# Minibinder design against a Geobacteraceae phosphoesterase

Target, a phosphoesterase from Geobacteraceae: MNILVLSDTHGNYPLAIKALDAAGPVDHIVHLGDGLDDAVIIEDISGLPTTKVVGNCDFSSSAVKDAIISLAGQSIFITHGHRYSVKSGLDGLYRKALDGGASVVLFGHTHLPLIENVHEVLFINPGCLSQSCQTTTYAMLSIICGKVTARIVPVA

Starting minibinder: RRESEEERYRRRDRRLLDYLERNPERALAFFAQIERIFNRYGPRTRERFRERNPEAYELFLRYREARLQ

Structure prediction before any mutation:
């Protein structure tokens, strides 16, 4: 199973579409917030299952704030992160992941790509696809035979 | 008054159309990306895009026709 992870698109959906094209075949899309309208466009053009969460810049009452989803047998905590002080560290996310039984955390907000394993929890931030970001990236998450791998991919 | 989902989609479509009309080289590459995505995920994805983005889809068809001439 291959999962495209985007965040912080801030209205730059042409670049999000470029990322979707460049990613090749994927099975699921995760948009981590600050661009829910962009996530809807990506969902529309791909027809793929798309998980969306609210960021601090989103103004939708219909979108969820956090989610724990199961993909290919892995429990994944999905959040924008702004409610967990992620600019100051991962402790809040780590506690939430343990409480929810998640082994993977997808988060955004910092605009900085990250892949970090803390004990038995894998943390992934795809970075940013906004026009204002110096480096624009997405993440690819792969789940094969219960093994989770991730990579950060720049978008030109 | 609160903007409806349909009004929000129309506003985004108009911004896309204006951007692409001002940048025809980017528009060509953009629609080539869209065509690859449609081919990758099947004809239902093209129909869904048309239903929710009718003005952008009409522009896509015009660029596709122009490229074939």
């Amino acid at each position: 199973m291959n999962i495209l992870v985007l965040s912080d698109t801030h209205g730059n959906y042409p670049l999000a579409i470029k990322a979707l094209d460049a990613a090749g075949p994927v099975d699921h899309i995760v948009h981590l917030g600050d661009g829910l309208d962009d996530a809807v466009i990506i969902e529309d053009i791909s027809g793929l299952p798309t998980t969306k969460v609210v960021g601090n810049c989103d103004f939708s009452s219909s979108a969820v704030k956090d989610a724990i989803i199961s993909l290919a047998g892995q429990s994944i905590f999905i959040t924008h992160g702004h409610r967990y002080s992620v600019k100051s560290g991962l402790d809040g996310l780590y506690r939430k992941a343990l409480d929810g039984g998640a082994s993977v955390v997808l988060f955004g907000h910092t605009h900085l790509p990250l892949i970090e394993n803390v004990h038995e929890v894998l943390f992934i931030n795809p970075g940013c696809l906004s026009q204002s970001c110096q480096t624009t990236t997405y993440a690819m998450l792969s789940i094969i035979c219960g093994k989770v791998t991730a990579r950060i991919v720049p978008v030109a | 008054r609160r903007e409806s989902e349909e009004e929000r989609y129309r506003r985004r479509d108009r911004r896309l159309l204006d951007y692409l009309e001002r940048n025809p080289e980017r528009a060509l590459a953009f629609f080539a990306q869209i065509e690859r995505i449609f081919n990758r995920y099947g004809p239902r994805t093209r129909e869904r895009f048309r239903e929710r983005n009718p003005e952008a889809y009409e522009l896509f068809l015009r660029y596709r026709e122009a490229r074939l001439q």

All structures and binding effects here are computed estimates that would need to be confirmed by experiment.

Variant 1. R12F+Y41W changed two binder residues. R12, on the first helix, grazed the target's Y13, D37, V40 and I41. Y41, on the second, hydrogen-bonded to the target backbone at G24 and V26 and lay against P25, S46 and L48. Predicted affinity fell sharply, and the complex could not be modelled reliably. Tryptophan is bulkier than tyrosine and lacks its hydroxyl, so it may have fitted poorly, though R12F could also have contributed.

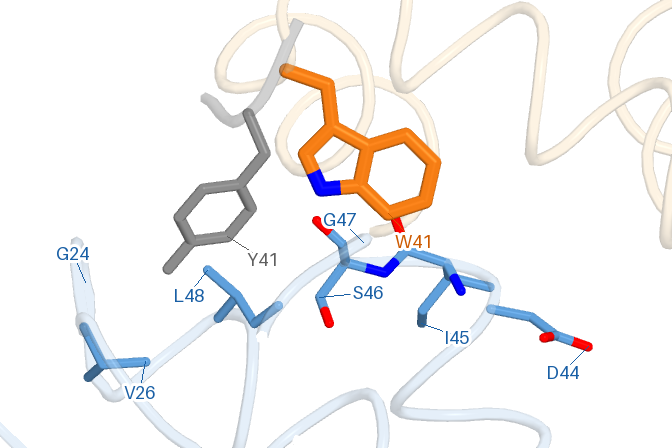
Y41W near target G24, V26, S46 and L48, overlaid on the earlier design's pose, with the old side chain gray, the new one orange and target residues blue. Dashes in these pictures mark polar contacts in a single prediction; only those that persist from model to model count as bonds in the text.

Variant 2. In R40E+R48G, the binder's R40 had formed a salt bridge with target D21, hydrogen-bonded to the backbone of L20 and D21, and touched G24 and P25. R48, on the third helix, only brushed target D44 and G47. The pair was predicted to weaken binding greatly and left the binder's placement uncertain. Glutamate would probably repel D21, and glycine may have destabilized the helix.

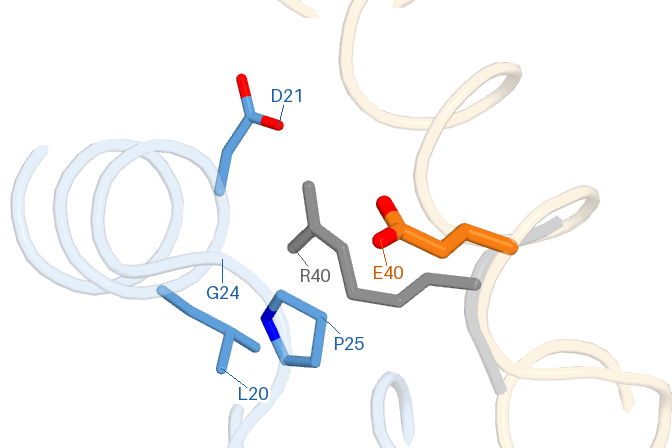
R40E near target L20, D21, G24 and P25, overlaid on the earlier design's pose.

Variant 3. Y41R+T45V replaced the binder tyrosine bonded to target G24 and V26, along with a third-helix threonine resting on target S46. There was a large fall in predicted affinity, with no dependable model of the complex. A flexible, charged arginine may be a poor substitute for a ring seated against P25 and L48, but the two mutations were not separated.

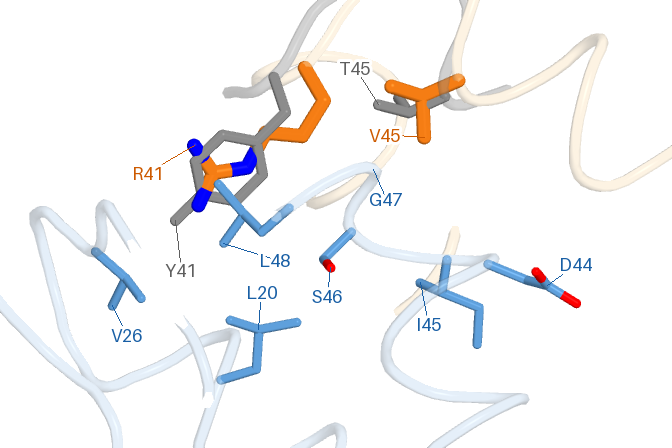
Y41R and T45V with target V26, I45, S46, G47 and L48.

Variant 4. F38Y+Y41F added a hydroxyl to the binder's F38, which touched target I45, and removed one from Y41, which bonded to the target backbone. Binding was predicted to be much weaker, and no trustworthy pose emerged. Phenylalanine keeps the ring but cannot make side-chain hydrogen bonds, a plausible cost at position 41. The added polarity beside I45 may also have hurt.

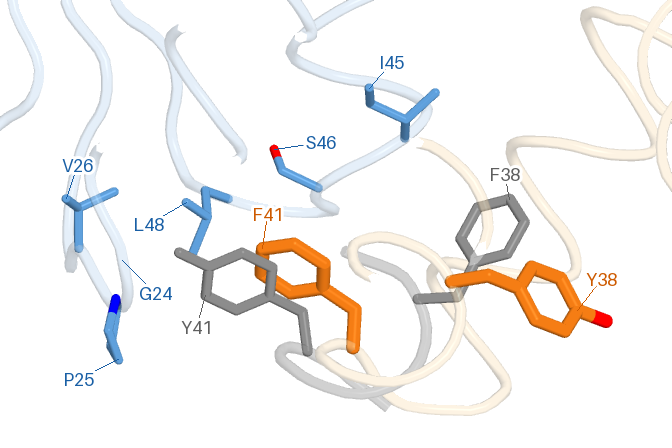
Y41F and F38Y near target G24, V26, I45 and S46, overlaid on the earlier design's pose.

Variant 5. R36H+N53Q altered the binder's R36, which formed a salt bridge with target D21, and its loop residue N53, which just reached target D44. Predicted affinity fell. H36 touched and hydrogen-bonded to D21, Q53 did the same with D44, and the binder's Q33 lost contact with D21. The new hydrogen bonds apparently did not make up for the lost charge pair, histidine being mostly neutral.

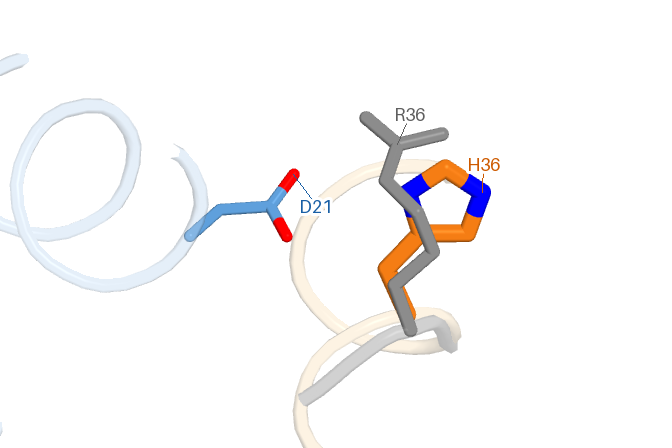
R36H beside target D21.

Variant 6. R2E+L16M changed the binder's R2, a loop residue with no lasting target contact, and L16, which leaned on target Y13 from the first helix. The pair was predicted to strengthen binding and replaced the starting sequence as the best design so far. E2 hydrogen-bonded to target S61. M16 kept the Y13 contact, added a backbone hydrogen bond to it and reached target I41, while the binder's F30 also met Y13. Flexible methionine may have fitted this patch more closely, though either mutation could account for the gain.

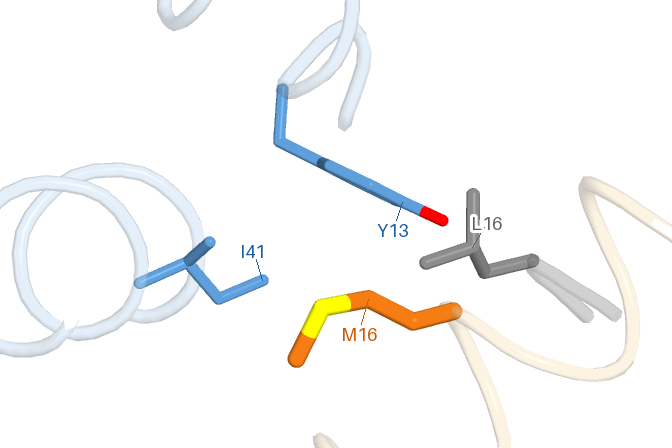
L16M with target Y13 and I41.

Variant 7. R12N+I37Y was made on the variant 6 background, where the binder's R12 lay along target D37, V40 and I41 and formed a salt bridge with D37. The binder's I37, on the second helix, nestled among target L20, D21, I45 and S46. Predicted affinity dropped steeply, and the model gave no reliable arrangement of the chains. Asparagine lacks arginine's reach and charge, and tyrosine may have been too large for the space isoleucine filled.

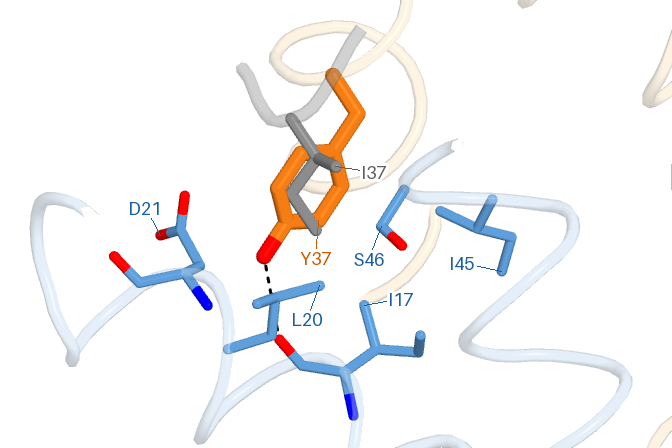
I37Y among target I17, L20, D21, I45 and S46.

Variant 8. L20V shortened a residue on the binder's first helix that had no persistent contact with the target. This single mutation was predicted to strengthen binding greatly and was carried forward. V20 also stayed clear of the target, and the binder's Y19 lost its contact with target Y13. The contacts do not explain the gain; a shift in how the binder's helices fit together is one possibility.

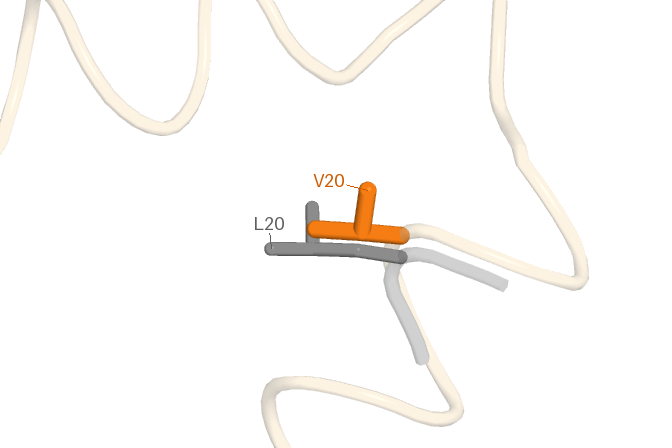
L20V on the binder, with no target residue close enough to be drawn.

Variant 9. R12Q+F38Y replaced the binder arginine that paired with target D37 and covered V40 and I41, and the phenylalanine against target I45. Predicted affinity fell relative to variant 8. Q12 still touched I41 and hydrogen-bonded to target D44, but left D37 and V40, while Y38 only skimmed I45. The binder also lost R15's salt bridge to D37 and F49's contact with D44. Weaker charge pairing and a looser fit around I45 were both plausible causes.

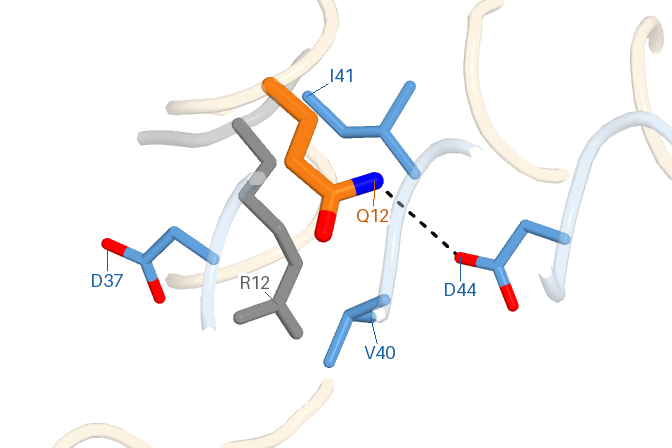
R12Q with target D37, V40, I41 and D44.

Variant 10. I37Y+T45P changed the binder isoleucine between target L20 and I45, and the threonine that touched target S46 and hydrogen-bonded to its backbone. The result was a large predicted weakening, with the bound pose unresolved. Tyrosine may again have crowded the site, and proline could have distorted the third helix while removing the threonine hydroxyl.

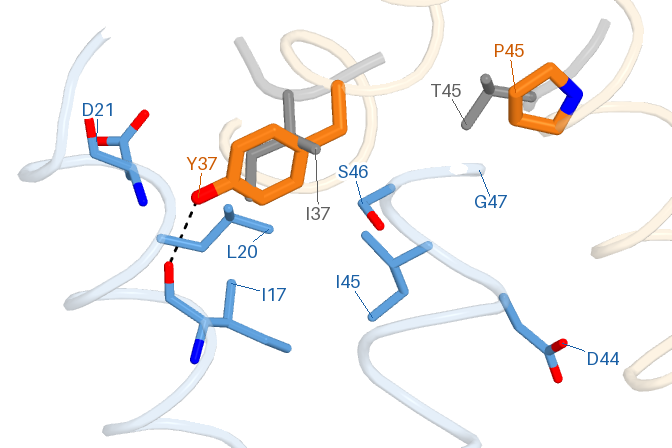
I37Y and T45P with target L20, D21, I45 and S46.

Variant 11. R11K kept the positive charge of a first-helix binder residue that formed a salt bridge with target D37. The mutation was predicted to weaken binding. K11 made no sustained target contact, and the binder's R15 lost its own salt bridge to D37. Charge alone seemed insufficient here, perhaps because arginine reaches farther and its flat guanidinium group can engage both carboxylate oxygens.

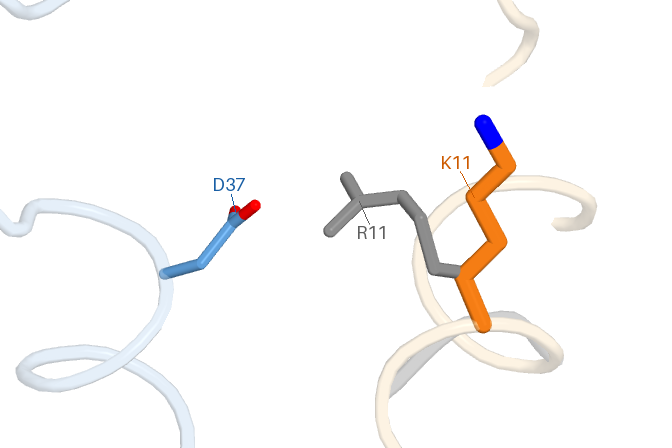
R11K near target D37.

Variant 12. R48Y+F49L changed neighbors on the binder's third helix. R48 sat at the fringe of target E43, D44 and G47, and F49 pressed against D44 and I45. Predicted affinity fell a long way. Y48 met D44 and the binder's Y41 gained contact with target V26, but L49 lost I45 and scarcely reached D44. The binder's R12 and R15 also lost interactions with target D37, as did I34 with target I17. Leucine may have left I45 poorly covered, and removing a positive charge near two acids could have added to the cost.

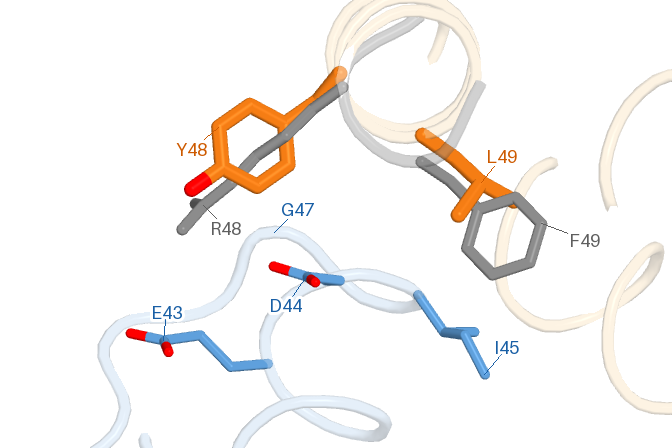
R48Y and F49L with target E43, D44, I45 and G47.

Variant 13. R15M+T45V replaced two polar binder residues. R15 had salt bridges to target D37 and D38, a hydrogen bond to the G11 backbone, and contact with Y13 that included a backbone hydrogen bond. T45 touched target S46 and bonded to its backbone. Predicted affinity rose, making this the best design so far. M15 kept both interactions with Y13 and lay against D37, while V45 touched S46 and G47. The binder's M16 lost its hydrogen bond to Y13. Nonpolar contact apparently outweighed the lost polar bonds, though neither mutation can be credited alone. The result also pointed to Y41R as the likelier problem in variant 3.

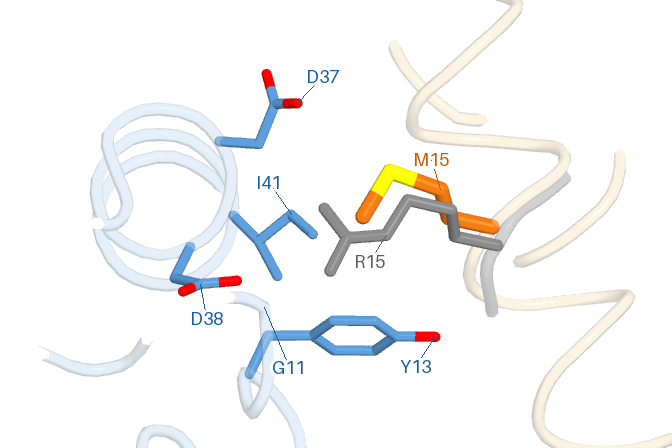
R15M with target G11, Y13, D37, D38 and I41.

Variant 14. E51R reversed the charge of a third-helix binder residue that made no regular contact with the target. Predicted affinity was essentially unchanged from variant 13, and the mutation was not kept. R51 also stayed off the target, although the binder's M16 regained its backbone hydrogen bond to target Y13. The new charge probably mattered little because it had no target partner.

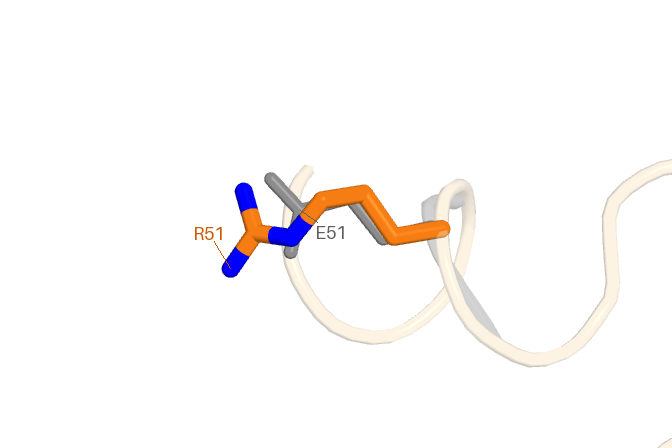
E51R on the binder, with no target residue near enough to be shown.

Variant 15. A29E+R52K changed the binder's A29, a second-helix residue clear of the target, and R52, which formed a third-helix salt bridge with target D44. Binding was predicted to stay about the same, so variant 13 remained the best design so far. K52 preserved the salt bridge, while E29 brought a negative charge near target D21 without an evident net penalty. Lysine seemed an adequate substitute here, unlike at position 11.

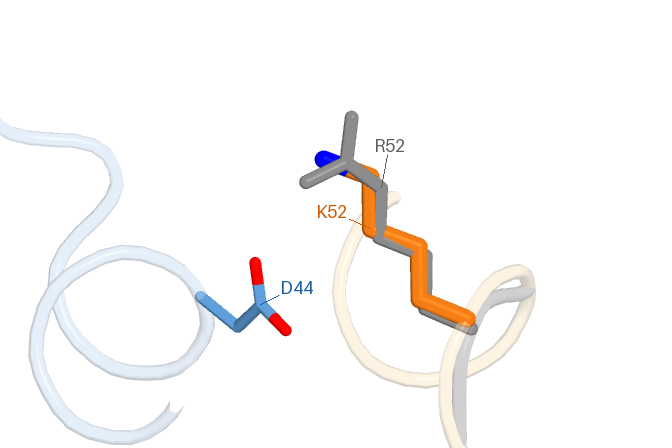
R52K beside target D44.

Variant 16. Y19R+R52I replaced a first-helix binder tyrosine resting on target P14 and the arginine paired with target D44. Together they were predicted to weaken binding markedly. R19 still touched P14 and I52 still touched D44, but the salt bridge was gone. The binder's I34 lost target I17 and I45, and its V45 traded target G47 for I45. Given the tolerance of lysine at 52, loss of the charge was a likely contributor, though removing the ring from P14 may also have mattered.

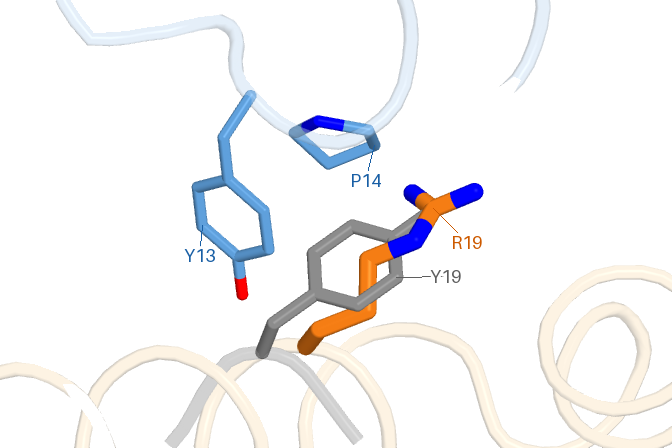
Y19R with target Y13 and P14.

Variant 17. R12I+Y41F removed the binder arginine paired with target D37 and the tyrosine hydroxyl near target G24 and V26. Predicted affinity fell heavily. I12 still touched D37, V40 and I41, but could form no salt bridge. F41 retained target S46 and L48 while losing P25 and the backbone hydrogen bonds, and the binder's R40 lost both P25 and its salt bridge to D21. Similar nonpolar contacts evidently could not replace the polar interactions, although the cost could not be divided between the mutations.

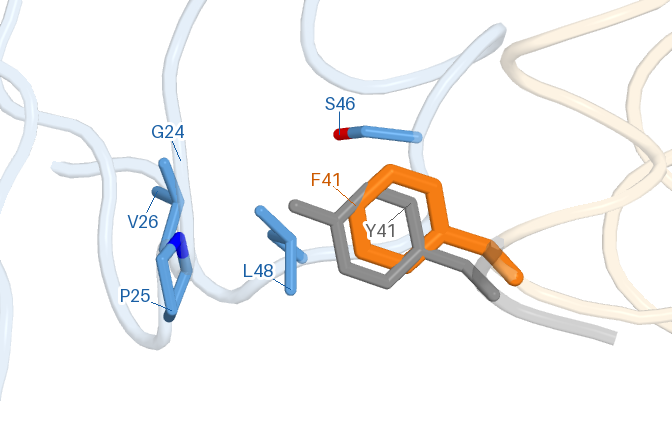
Y41F with target G24, P25, V26, S46 and L48.

Variant 18. R36Y+I37Y changed the binder's R36, which touched target D21 and formed a salt bridge with it, and the adjacent I37, set against target L20, D21, I45 and S46. Much weaker binding was predicted, and the binder could not be placed with confidence. All variants containing I37Y shared this result, which suggested crowding at that position, though each carried another mutation. Here the loss of R36's charge probably hurt as well.

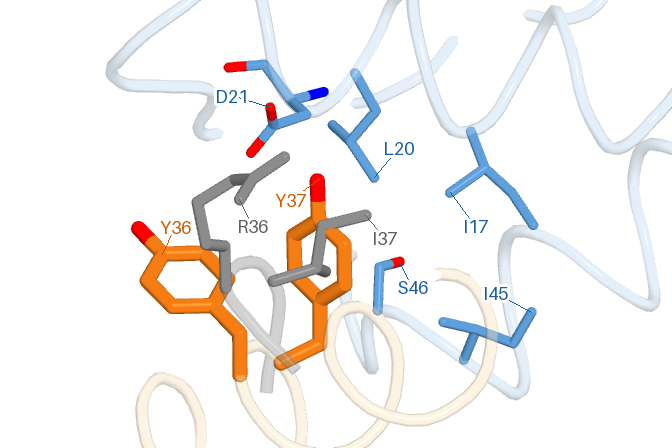
I37Y and R36Y with target I17, L20, D21, I45 and S46.

The best design overall was variant 13, carrying R2E+R15M+L16M+L20V+T45V. Its interface was modelled with confidence, and its predicted binding was far stronger than that of the starting design.

Final sequence: REESEEERYRRRDRMMLDYVERNPERALAFFAQIERIFNRYGPRVRERFRERNPEAYELFLRYREARLQ

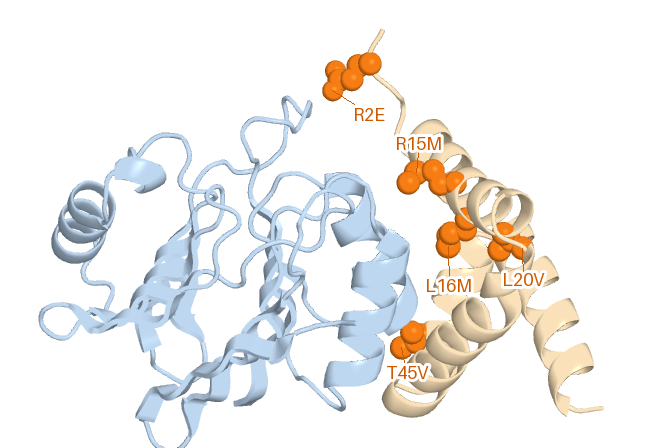
The final complex, with the target pale blue, the binder pale orange and side chains that differ from the start as orange spheres.

Against this target, the predictions favor a nonpolar center bordered by positive charges. The binder's F30, I34, I37, F38 and F49 covered the surface formed by target Y13, P14, I17, L20 and I45. A compact aliphatic side chain appears to suit position 37, and phenylalanine positions 38 and 49. At 41 the predictions favor tyrosine, whose ring and hydroxyl could serve both the target's P25 and L48 and its G24 and V26 backbone. Around the edge, they favor arginine at 11 and 12 for target D37, arginine at 36 and 40 for D21, and arginine or lysine at 52 for D44.

Methionines at binder positions 15 and 16, against target Y13, came with predicted gains, as did valine at 45 beside target S46 and glutamate at 2 near target S61, though each arrived as part of a pair. Valine at binder position 20 was the only gain isolated to one mutation, and it lay outside the interface. The predictions argue against tyrosine at 37, any of the tested replacements for Y41, a smaller side chain at 49, lysine at 11, and removing the positive charge at 12, 36, 40 or 52. Apart from R11K, these cautions rest on paired mutations and remain inferences.